Client: My target is the Rho GTPase-activating protein gacHH from Dictyostelium discoideum, and my binder is an antibody Fv.

Target sequence: SNKESLPFRRDVIEKVINHLRENSLDTEGIFRLSGNMESVRGIVKSFAHGEPNLSFEVHNISNALKHYLRSLDPPLIPYEFFLMLLDARKNEDAETIRNIFWKIPSDNRVVLTLLVDLMVKISENSNVNKMNSKNLSIVFGPTILKPRTPTLDRMALMTETQLQCGIIQTFIEDFHYIF

Starting design: VH: EVQLVESGGDLVQPGGSLRLSCAASGFTFSTYWMNWVRQAPGKGLEWVSFISDDSSVIYYADSVKGRFTISRDNAKKSLYLQMTSLRAEDTAVYYCARDEWEYFDLWGQGTLVTVSS VL: EIVMTQSPATLSVSPGERATLSCRASQSVGSDLAWYQQKPGQAPRRLIYGASTRATGIPARFSGSGSGTEFTLTISSLQSEDFAIYYCQQYYDWPPTFGGGTKVEIK

Predicted structure:
């Protein structure tokens, strides 16, 4: 597949998250269910060009956000924070996770805060939308937190992935402490 | 018809290896998260392993970590469990289970694995 | 890991009567609890999710209640096909865990 990286556009991501906050909290399987892939690709292009086209069914918008975030280089959480966060999660150390979060560059922190707040709102309505913090962590773990150089060791990769998901789950469950 | 069909269960000696398969039909396999759940004879249910739709997220029960490997082939609509270093306590019926929202809405009939010397 | 404890282990009930099954979690699982029915030689069947929401196709006589650590499955008027083993399962945290089961038998 095409591995072309996309630029970080804070203003675009904010508009998309705000749209989803207004339109997705009651949507079953939001961020987990597939969209129309042709529509999703077109929407991702509109994000990259700075003029988000949000006139689509909500699953197409949520999938486009997910794909856009996955395509960022550097990722939403910059590479230098990856190992520190994984180590803090391994030790179940929410205080250290909070300290690391506040060292992330301010534009990235604002976007991450908006994104995790959206996940909190979705998870609070999980009896309707079916997306609790554990489901959301599976979707977003490898999406926004990734290493500069992926490991080739299968067991290490599995452990890293579990820790990535755990960090997102901690962000959601301890939102008011960390953010 | 929407179904899951497991195969590959057999009698093996301790330390042996076995590969289980699960064939899916009647639904879009590639969009579903999948699990293995086992049940020792006369006992309750025990979750074994999880794999996301694109295989990017995998979890194992502590009792099988390092010995079992879950995988899937979305083109073949198949889920697999490679088991190694088998122990007597691995004796069970192994179920392939479709993950709806972290609970299991579709189960196969199960395949029996017996680990005995 | 979260331990799920079911009681009683066996419940003897006459057809047409009400059965009440209990499930306790070792720590709060919110409402992330499912109930399954399993008949001999068969795979489990999902009855309830979200502690209280019936899965599609499940008769109205099955109801779930509770949150946090204490959960109940009620079968309001037992039918002949309801004699089975019932399992609760939490999906709040990894690993997902099941209770030991409650066998509902004809009295």
């Amino acid at each position: 597949s095409n591995k072309e990286s996309l630029p970080f556009r804070r203003d675009v991501i904010e508009k998309v998250i705000n749209h989803l906050r207004e339109n997705s909290l009651d949507t079953e399987g939001i961020f987990r269910l597939s969209g129309n892939m042709e529509s999703v690709r077109g929407i991702v292009k509109s994000f990259a060009h700075g003029e988000p086209n949000l006139s689509f069914e909500v699953h197409n918008i949520s999938n486009a956000l997910k794909h856009y975030l996955r395509s960022l280089d550097p990722p939403l959480i910059p590479y230098e924070f990856f190992l520190m966060l994984l180590d803090a999660r391994k030790n179940e150390d929410a205080e250290t996770i909070r300290n690391i979060f506040w060292k992330i560059p301010s534009d990235n922190r604002v976007v991450l805060t908006l994104l995790v707040d959206l996940m909190v709102k979705i998870s609070e309505n999980s009896n309707v939308n079916k997306m609790n913090s554990k489901n959301l962590s599976i979707v977003f773990g490898p999406t926004i937190l990734k290493p500069r150089t992926p490991t080739l060791d299968r067991m290490a990769l599995m452990t890293e992935t579990q820790l990535q998901c755990g960090i997102i789950q901690t962000f959601i469950e301890d939102f008011h402490y960390i953010f | 018809e929407v179904q899951l069909v497991e195969s590959g269960g057999d009698l093996v000696q301790p330390g042996g290896s076995l590969r289980l398969s699960c064939a899916a039909s009647g639904f879009t396999f590639s969009t579903y998260w999948m699990n293995w759940v086992r049940q020792a004879p006369g006992k309750g249910l025990e979750w074994v392993s999880f794999i996301s739709d694109d295989s990017s997220v995998i979890y194992y029960a502590d009792s099988v970590k390092g010995r079992f490997t879950i995988s899937r082939d979305n083109a073949k609509k198949s889920l697999y469990l490679q088991m190694t270093s088998l122990r007597a306590e691995d004796t069970a019926v192994y179920y392939c289970a479709r993950d709806e929202w972290e609970y299991f809405d579709l189960w196969g009939q199960g395949t029996l694995v017996t680990v005995s010397s | 890991e979260i331990v799920m404890t079911q009681s009683p282990a066996t419940l003897s009930v006459s057809p047409g009567e009400r059965a009440t099954l209990s499930c306790r979690a070792s720590q709060s699982v919110g409402s992330d609890l499912a109930w399954y029915q399993q008949k001999p030689g068969q795979a489990p069947r999902r009855l309830i999710y979200g502690a209280s929401t019936r899965a599609t196709g499940i008769p109205a006589r099955f109801s779930g209640s509770g949150s946090g650590t204490e959960f109940t499955l009620t079968i309001s008027s037992l039918q002949s096909e309801d004699f089975a083993i019932y399992y609760c399962q939490q999906y709040y945290d990894w690993p997902p865990t099941f209770g030991g089961g409650t066998k509902v038998e004809i009295k």

How does the antibody sit on it?

Consultant: Mostly through its heavy chain. Numbering here is sequential along each chain, rather than following an antibody scheme. Heavy-chain Trp33, Phe50 and Val57 gather around target Ile138, on a helix, while heavy-chain Trp101 lies against target loop residues including Leu33 and Lys130. Heavy-chain Asp99 and Glu102 form salt bridges with target Arg32 and Lys134, respectively. Light-chain Trp94 also rests against that Lys134, and light-chain Asp32 hydrogen-bonds to target Asn132.

Changes in binding reflect how a predictive model rates each variant's interface, so structures and outcomes alike are computed, not measured.

Client: What does heavy-chain F50W do?

Consultant: It is predicted to bind more weakly than the start. Either ring at this CDR-H2 position meets target Ile138. Heavy-chain Ile58 gains a backbone hydrogen bond, but heavy-chain Trp33 leaves target Val139, and heavy-chain Glu102 loses its bond to the backbone of target Asn135. The bulkier indole may displace its neighbours, and Phe50 stays.

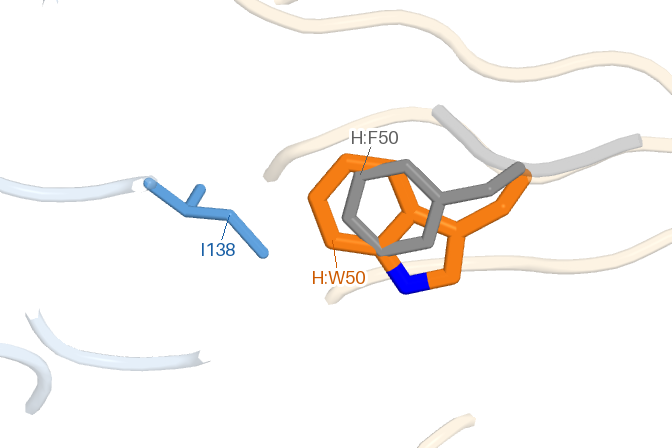
Heavy-chain F50W beside target Ile138, with the old side chain gray, the new one orange and the target blue. Throughout, dashed lines are the polar contacts of just the one model drawn; the text counts only contacts that most of the models share.

Client: How about heavy-chain T31S, I58Y and E100D together?

Consultant: That design scores slightly below the start, which remains the current lead. On the heavy chain, Ser31 hydrogen-bonds to target Ser34, Tyr58 reaches target Arg154 and Met158, and Asp100 trades a backbone bond to target Arg32 for a salt bridge with target Lys130. However, heavy-chain Trp33, Trp101 and Glu102 all give up contacts, which may outweigh those gains.

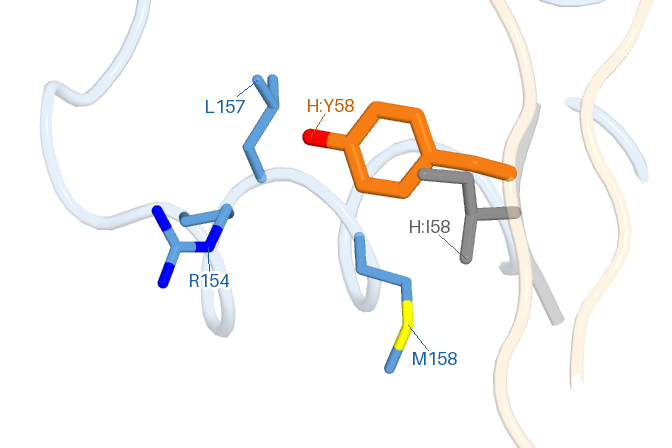
Heavy-chain I58Y with target Arg154, Leu157 and Met158.

Client: And heavy-chain F50M, Y59F, E100D and W101Q, with light-chain Y91D?

Consultant: Predicted affinity decreases, so none is kept. In CDR-H3, glutamine at 101 makes backbone hydrogen bonds but no longer covers target Glu28, Gly29 and Leu33 as the broad tryptophan does. Light-chain Asp91 gains a salt bridge to target Lys134 while heavy-chain Glu102 loses its own. Heavy-chain Met50 and Phe59 retain their predecessors' partners, and Asp100 only grazes target Arg32. Lost loop coverage is a plausible cause, though no substitution is isolated.

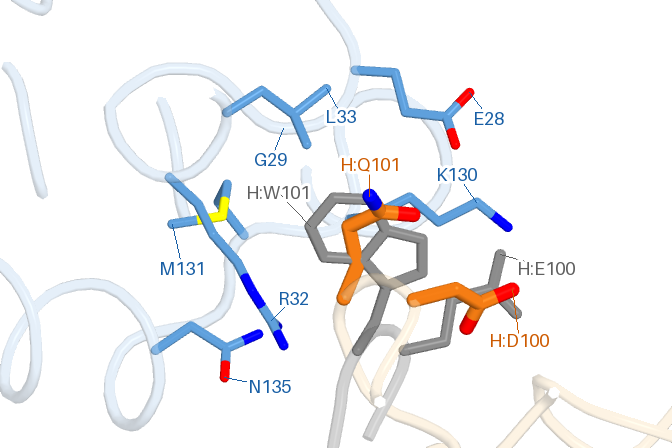
Heavy-chain W101Q and E100D with target residues including Glu28, Arg32, Leu33 and Lys130.

Client: What about heavy-chain E100K with light-chain G30K, S31Y, G50D and Y91W?

Consultant: This design is predicted to bind more tightly and becomes the current lead. Light-chain Asp50, in CDR-L2, forms a salt bridge with target Lys130, where glycine offers no side chain. Light-chain Trp91, in CDR-L3, lies against target Lys134, which tyrosine hardly reaches; a lysine's long hydrocarbon stem suits an aromatic face. Light-chain Lys30 and Tyr31 make no lasting contact, and heavy-chain Lys100 loses the backbone bond to target Arg32. The credit belongs to the set.

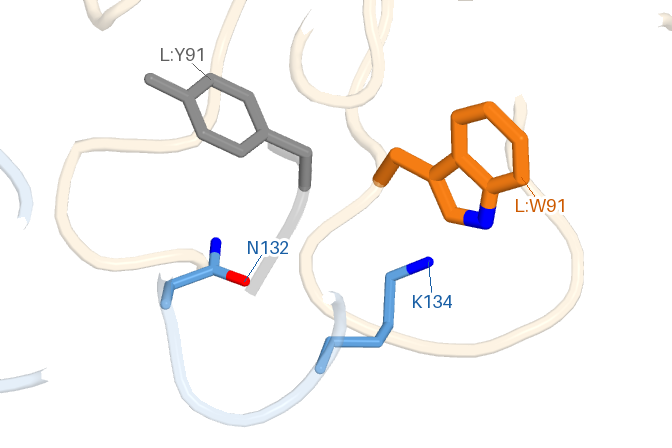
Light-chain Y91W with target Asn132 and Lys134.

Client: How does heavy-chain I58V fare on that background?

Consultant: It is predicted to be tolerated, with no real gain, so Ile58 stays. The shorter CDR-H2 side chain only brushes target Met158. Heavy-chain Glu102 also loses packing against target Asn135, and the light-chain Asp50 salt bridge disappears, so a lost contact does not always register in the outcome.

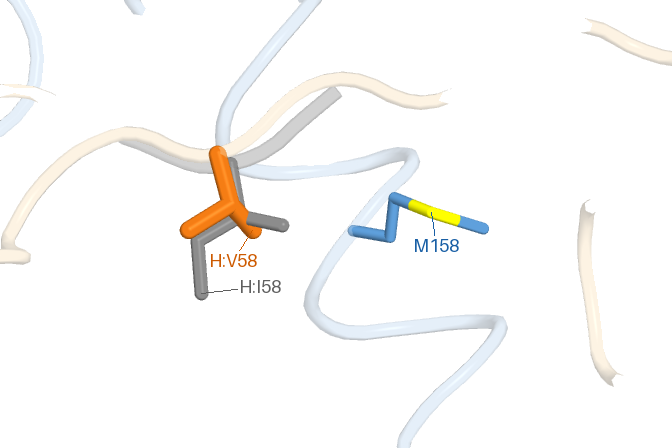
Heavy-chain I58V beside target Met158.

Client: What happens with heavy-chain N35H and E102D?

Consultant: Predicted affinity increases, and both join the current lead. In CDR-H3, Asp102 keeps the salt bridge to target Lys134 and hydrogen-bonds to target Asn135 instead of Asn132. Light-chain Trp91 now reaches target Ile138 and heavy-chain Trp101 bonds to target Glu28, although heavy-chain Asp99 loses its backbone bond to target Arg32. The shorter acid may allow a closer fit. Heavy-chain position 35, in CDR-H1, has no stable target contact either way but could contribute indirectly.

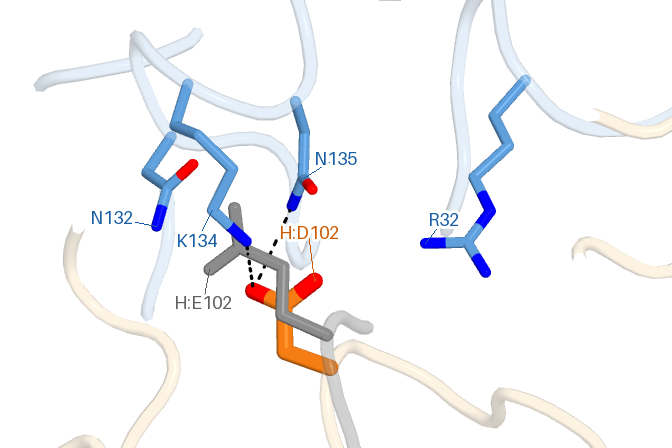
Heavy-chain E102D with target Arg32, Asn132, Lys134 and Asn135.

Client: And heavy-chain R98K?

Consultant: It ranks about level with the current lead and is not adopted. Neither basic residue, at the base of CDR-H3, steadily engages the target. Nearby, heavy-chain Asp102 gains a salt bridge to target Arg32 while heavy-chain Trp33 leaves target Asn135, perhaps an even trade.

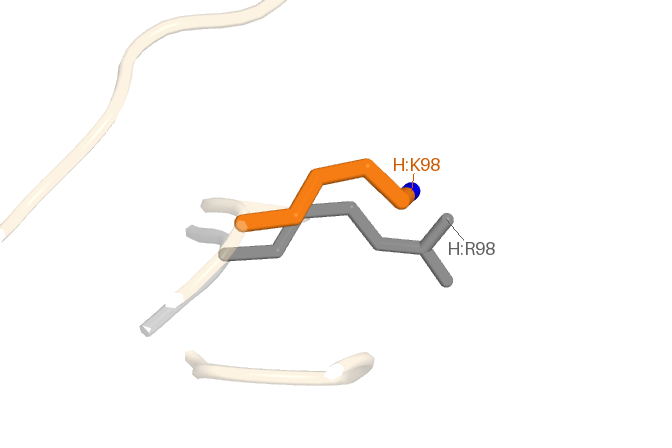
Heavy-chain R98K, with no target residue near enough to draw.

Client: What do light-chain D50Y and W94E do together?

Consultant: The pair is predicted to be severely damaging and is dropped. Light-chain Tyr50 exchanges the salt bridge with target Lys130 for packing and a hydrogen bond at target Asn127. In CDR-L3, Glu94 bonds to target Gln162 but surrenders tryptophan's cover of target Lys134 and Ile138. A carboxylate is a poor substitute for a ring beside isoleucine, though this design alone cannot apportion the blame.

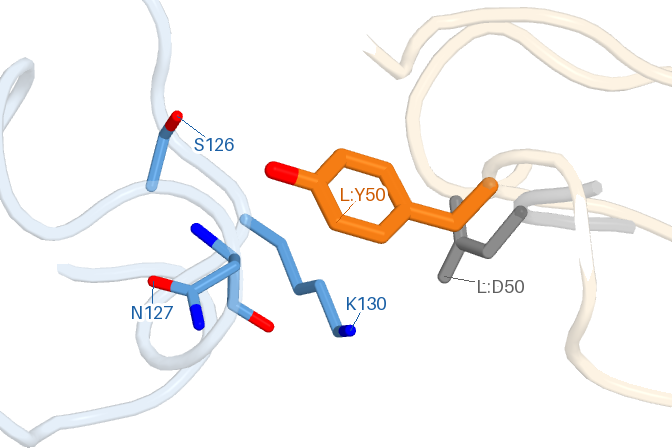
Light-chain D50Y with target Ser126, Asn127 and Lys130.

Client: How about heavy-chain Y103A?

Consultant: It is predicted to be advantageous and enters the current lead. The contacts do not explain why: neither residue at this CDR-H3 position has a steady target partner, and heavy-chain Trp101 even loses its hydrogen bond to target Glu28. Removing the ring might let the loop settle more comfortably, but that is conjecture.

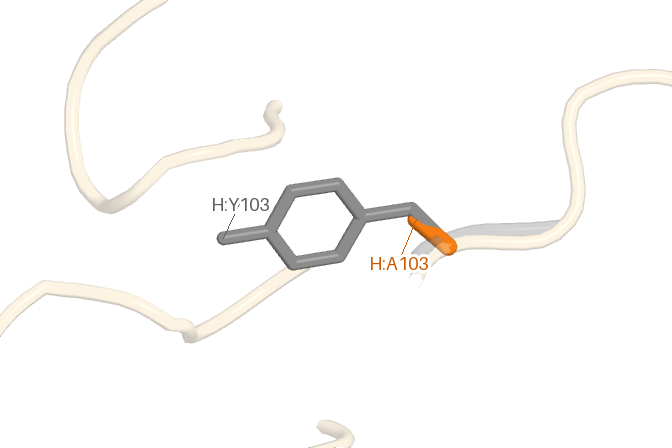
Heavy-chain Y103A, with no target residue close enough to show.

Client: What comes of light-chain K30R and D50Y?

Consultant: Predicted affinity is essentially unchanged, so the current lead stands. In CDR-L1, Arg30 merely skims target Ser123 and Glu124. Light-chain Tyr50 loses the salt bridge but lies along target Ser126, Asn127 and Lys130, and hydrogen-bonds to that serine's backbone. Those contacts may compensate for the missing charge pair.

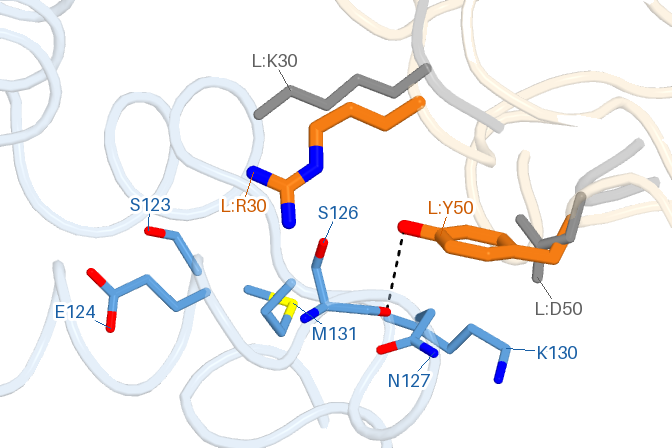
Light-chain D50Y and K30R with target residues including Ser123, Glu124, Ser126, Asn127 and Lys130.

Client: And light-chain K30R and D50Y with Y31S?

Consultant: That also scores about even with the current lead and is set aside. Light-chain Tyr50 makes the same contacts as in the previous design, Arg30 stays at the margin, and the restored Ser31 just grazes target Asn127. In this company, the ring at light-chain position 31 appears dispensable.

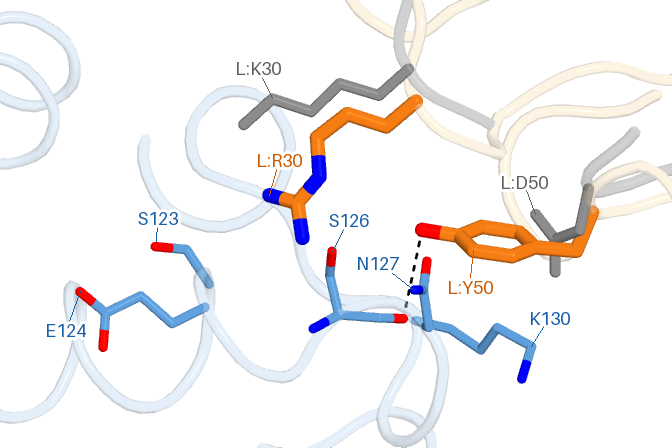
Light-chain D50Y and K30R near target Ser123, Glu124, Ser126, Asn127 and Lys130.

Client: What does light-chain D50Y do alone?

Consultant: It is predicted to be tolerated without benefit, so Asp50 stays. Tyrosine rests against target Asn127 and Lys130 and bonds to the backbone of target Ser126, apparently matching the salt bridge it replaces. This points to light-chain W94E as the likely source of the earlier large loss, although that design lacks heavy-chain Y103A.

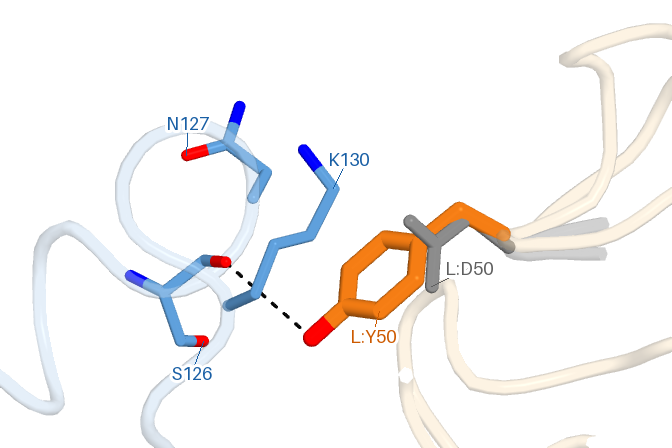
Light-chain D50Y beside target Ser126, Asn127 and Lys130.

Client: How does heavy-chain R98K fare with heavy-chain Ala103 in place?

Consultant: Again it ranks about the same, and Arg98 is retained. Neither side chain holds a target contact, and this time nothing shifts elsewhere. Either positive residue seems to serve.

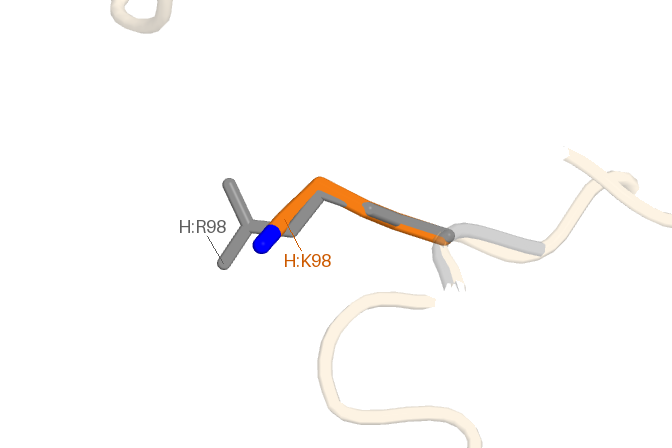
Heavy-chain R98K, with the target too distant to appear.

Client: What about heavy-chain S56Q and Y59T with light-chain W91Q?

Consultant: That design ranks lower than the current lead and is not kept. In CDR-H2, Gln56 loosens serine's contact with target Pro142, and Thr59 loses tyrosine's packing and hydrogen bond at target Gln162. Light-chain Gln91 keeps the backbone bond to target Lys134 but loses the ring's packing there and on target Ile138. New contacts from heavy-chain Ile58 and Lys65 apparently fall short of compensating. Losing the aromatic surfaces probably matters, though the substitutions cannot be separated.

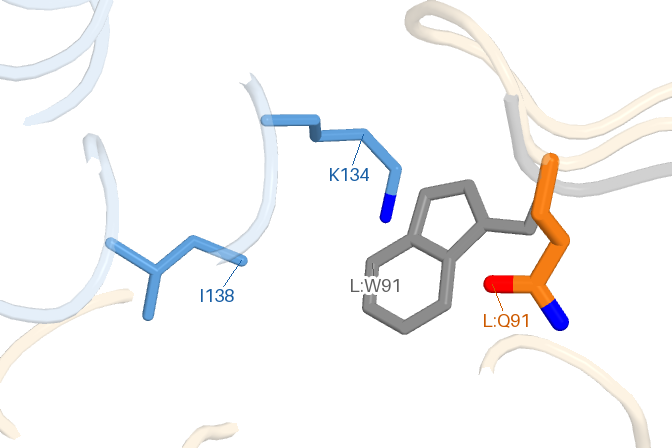
Light-chain W91Q with target Lys134 and Ile138.

Client: Which design comes out best overall?

Consultant: The one carrying heavy-chain N35H, E100K, E102D and Y103A with light-chain G30K, S31Y, G50D and Y91W. It is predicted to bind far more tightly than the start, and its interface is modelled with confidence.

Final design: VH: EVQLVESGGDLVQPGGSLRLSCAASGFTFSTYWMHWVRQAPGKGLEWVSFISDDSSVIYYADSVKGRFTISRDNAKKSLYLQMTSLRAEDTAVYYCARDKWDAFDLWGQGTLVTVSS VL: EIVMTQSPATLSVSPGERATLSCRASQSVKYDLAWYQQKPGQAPRRLIYDASTRATGIPARFSGSGSGTEFTLTISSLQSEDFAIYYCQQWYDWPPTFGGGTKVEIK

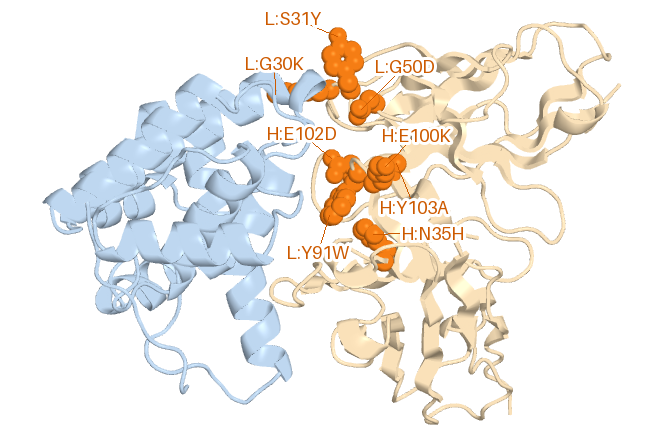
The whole final complex, with the target pale blue, the binder pale orange and side chains that differ from the start as orange spheres.

Client: So what does this target want from a binder?

Consultant: The predictions favor aromatic cover over the target helix bearing Lys134 and Ile138, supplied by heavy-chain Trp33 and Phe50 and light-chain Trp91 and Trp94. Heavy-chain Ser56, Val57 and Tyr59 extend the surface toward target Pro142 and Gln162, while heavy-chain Trp101 covers the target loop around Gly29 and Leu33.

They also favor partners for the target's lysines: an acid at heavy-chain 102 for Lys134, with aspartate preferred when introduced alongside heavy-chain His35, and either aspartate or tyrosine at light-chain 50 for Lys130. Away from direct contact, alanine ranks above tyrosine at heavy-chain 103.

They disfavor enlarging heavy-chain Phe50 to tryptophan, and every design that swaps an interface tryptophan for a polar residue scores lower, most sharply the one containing light-chain W94E. On this surface, new hydrogen bonds are not expected to make up for losing those rings.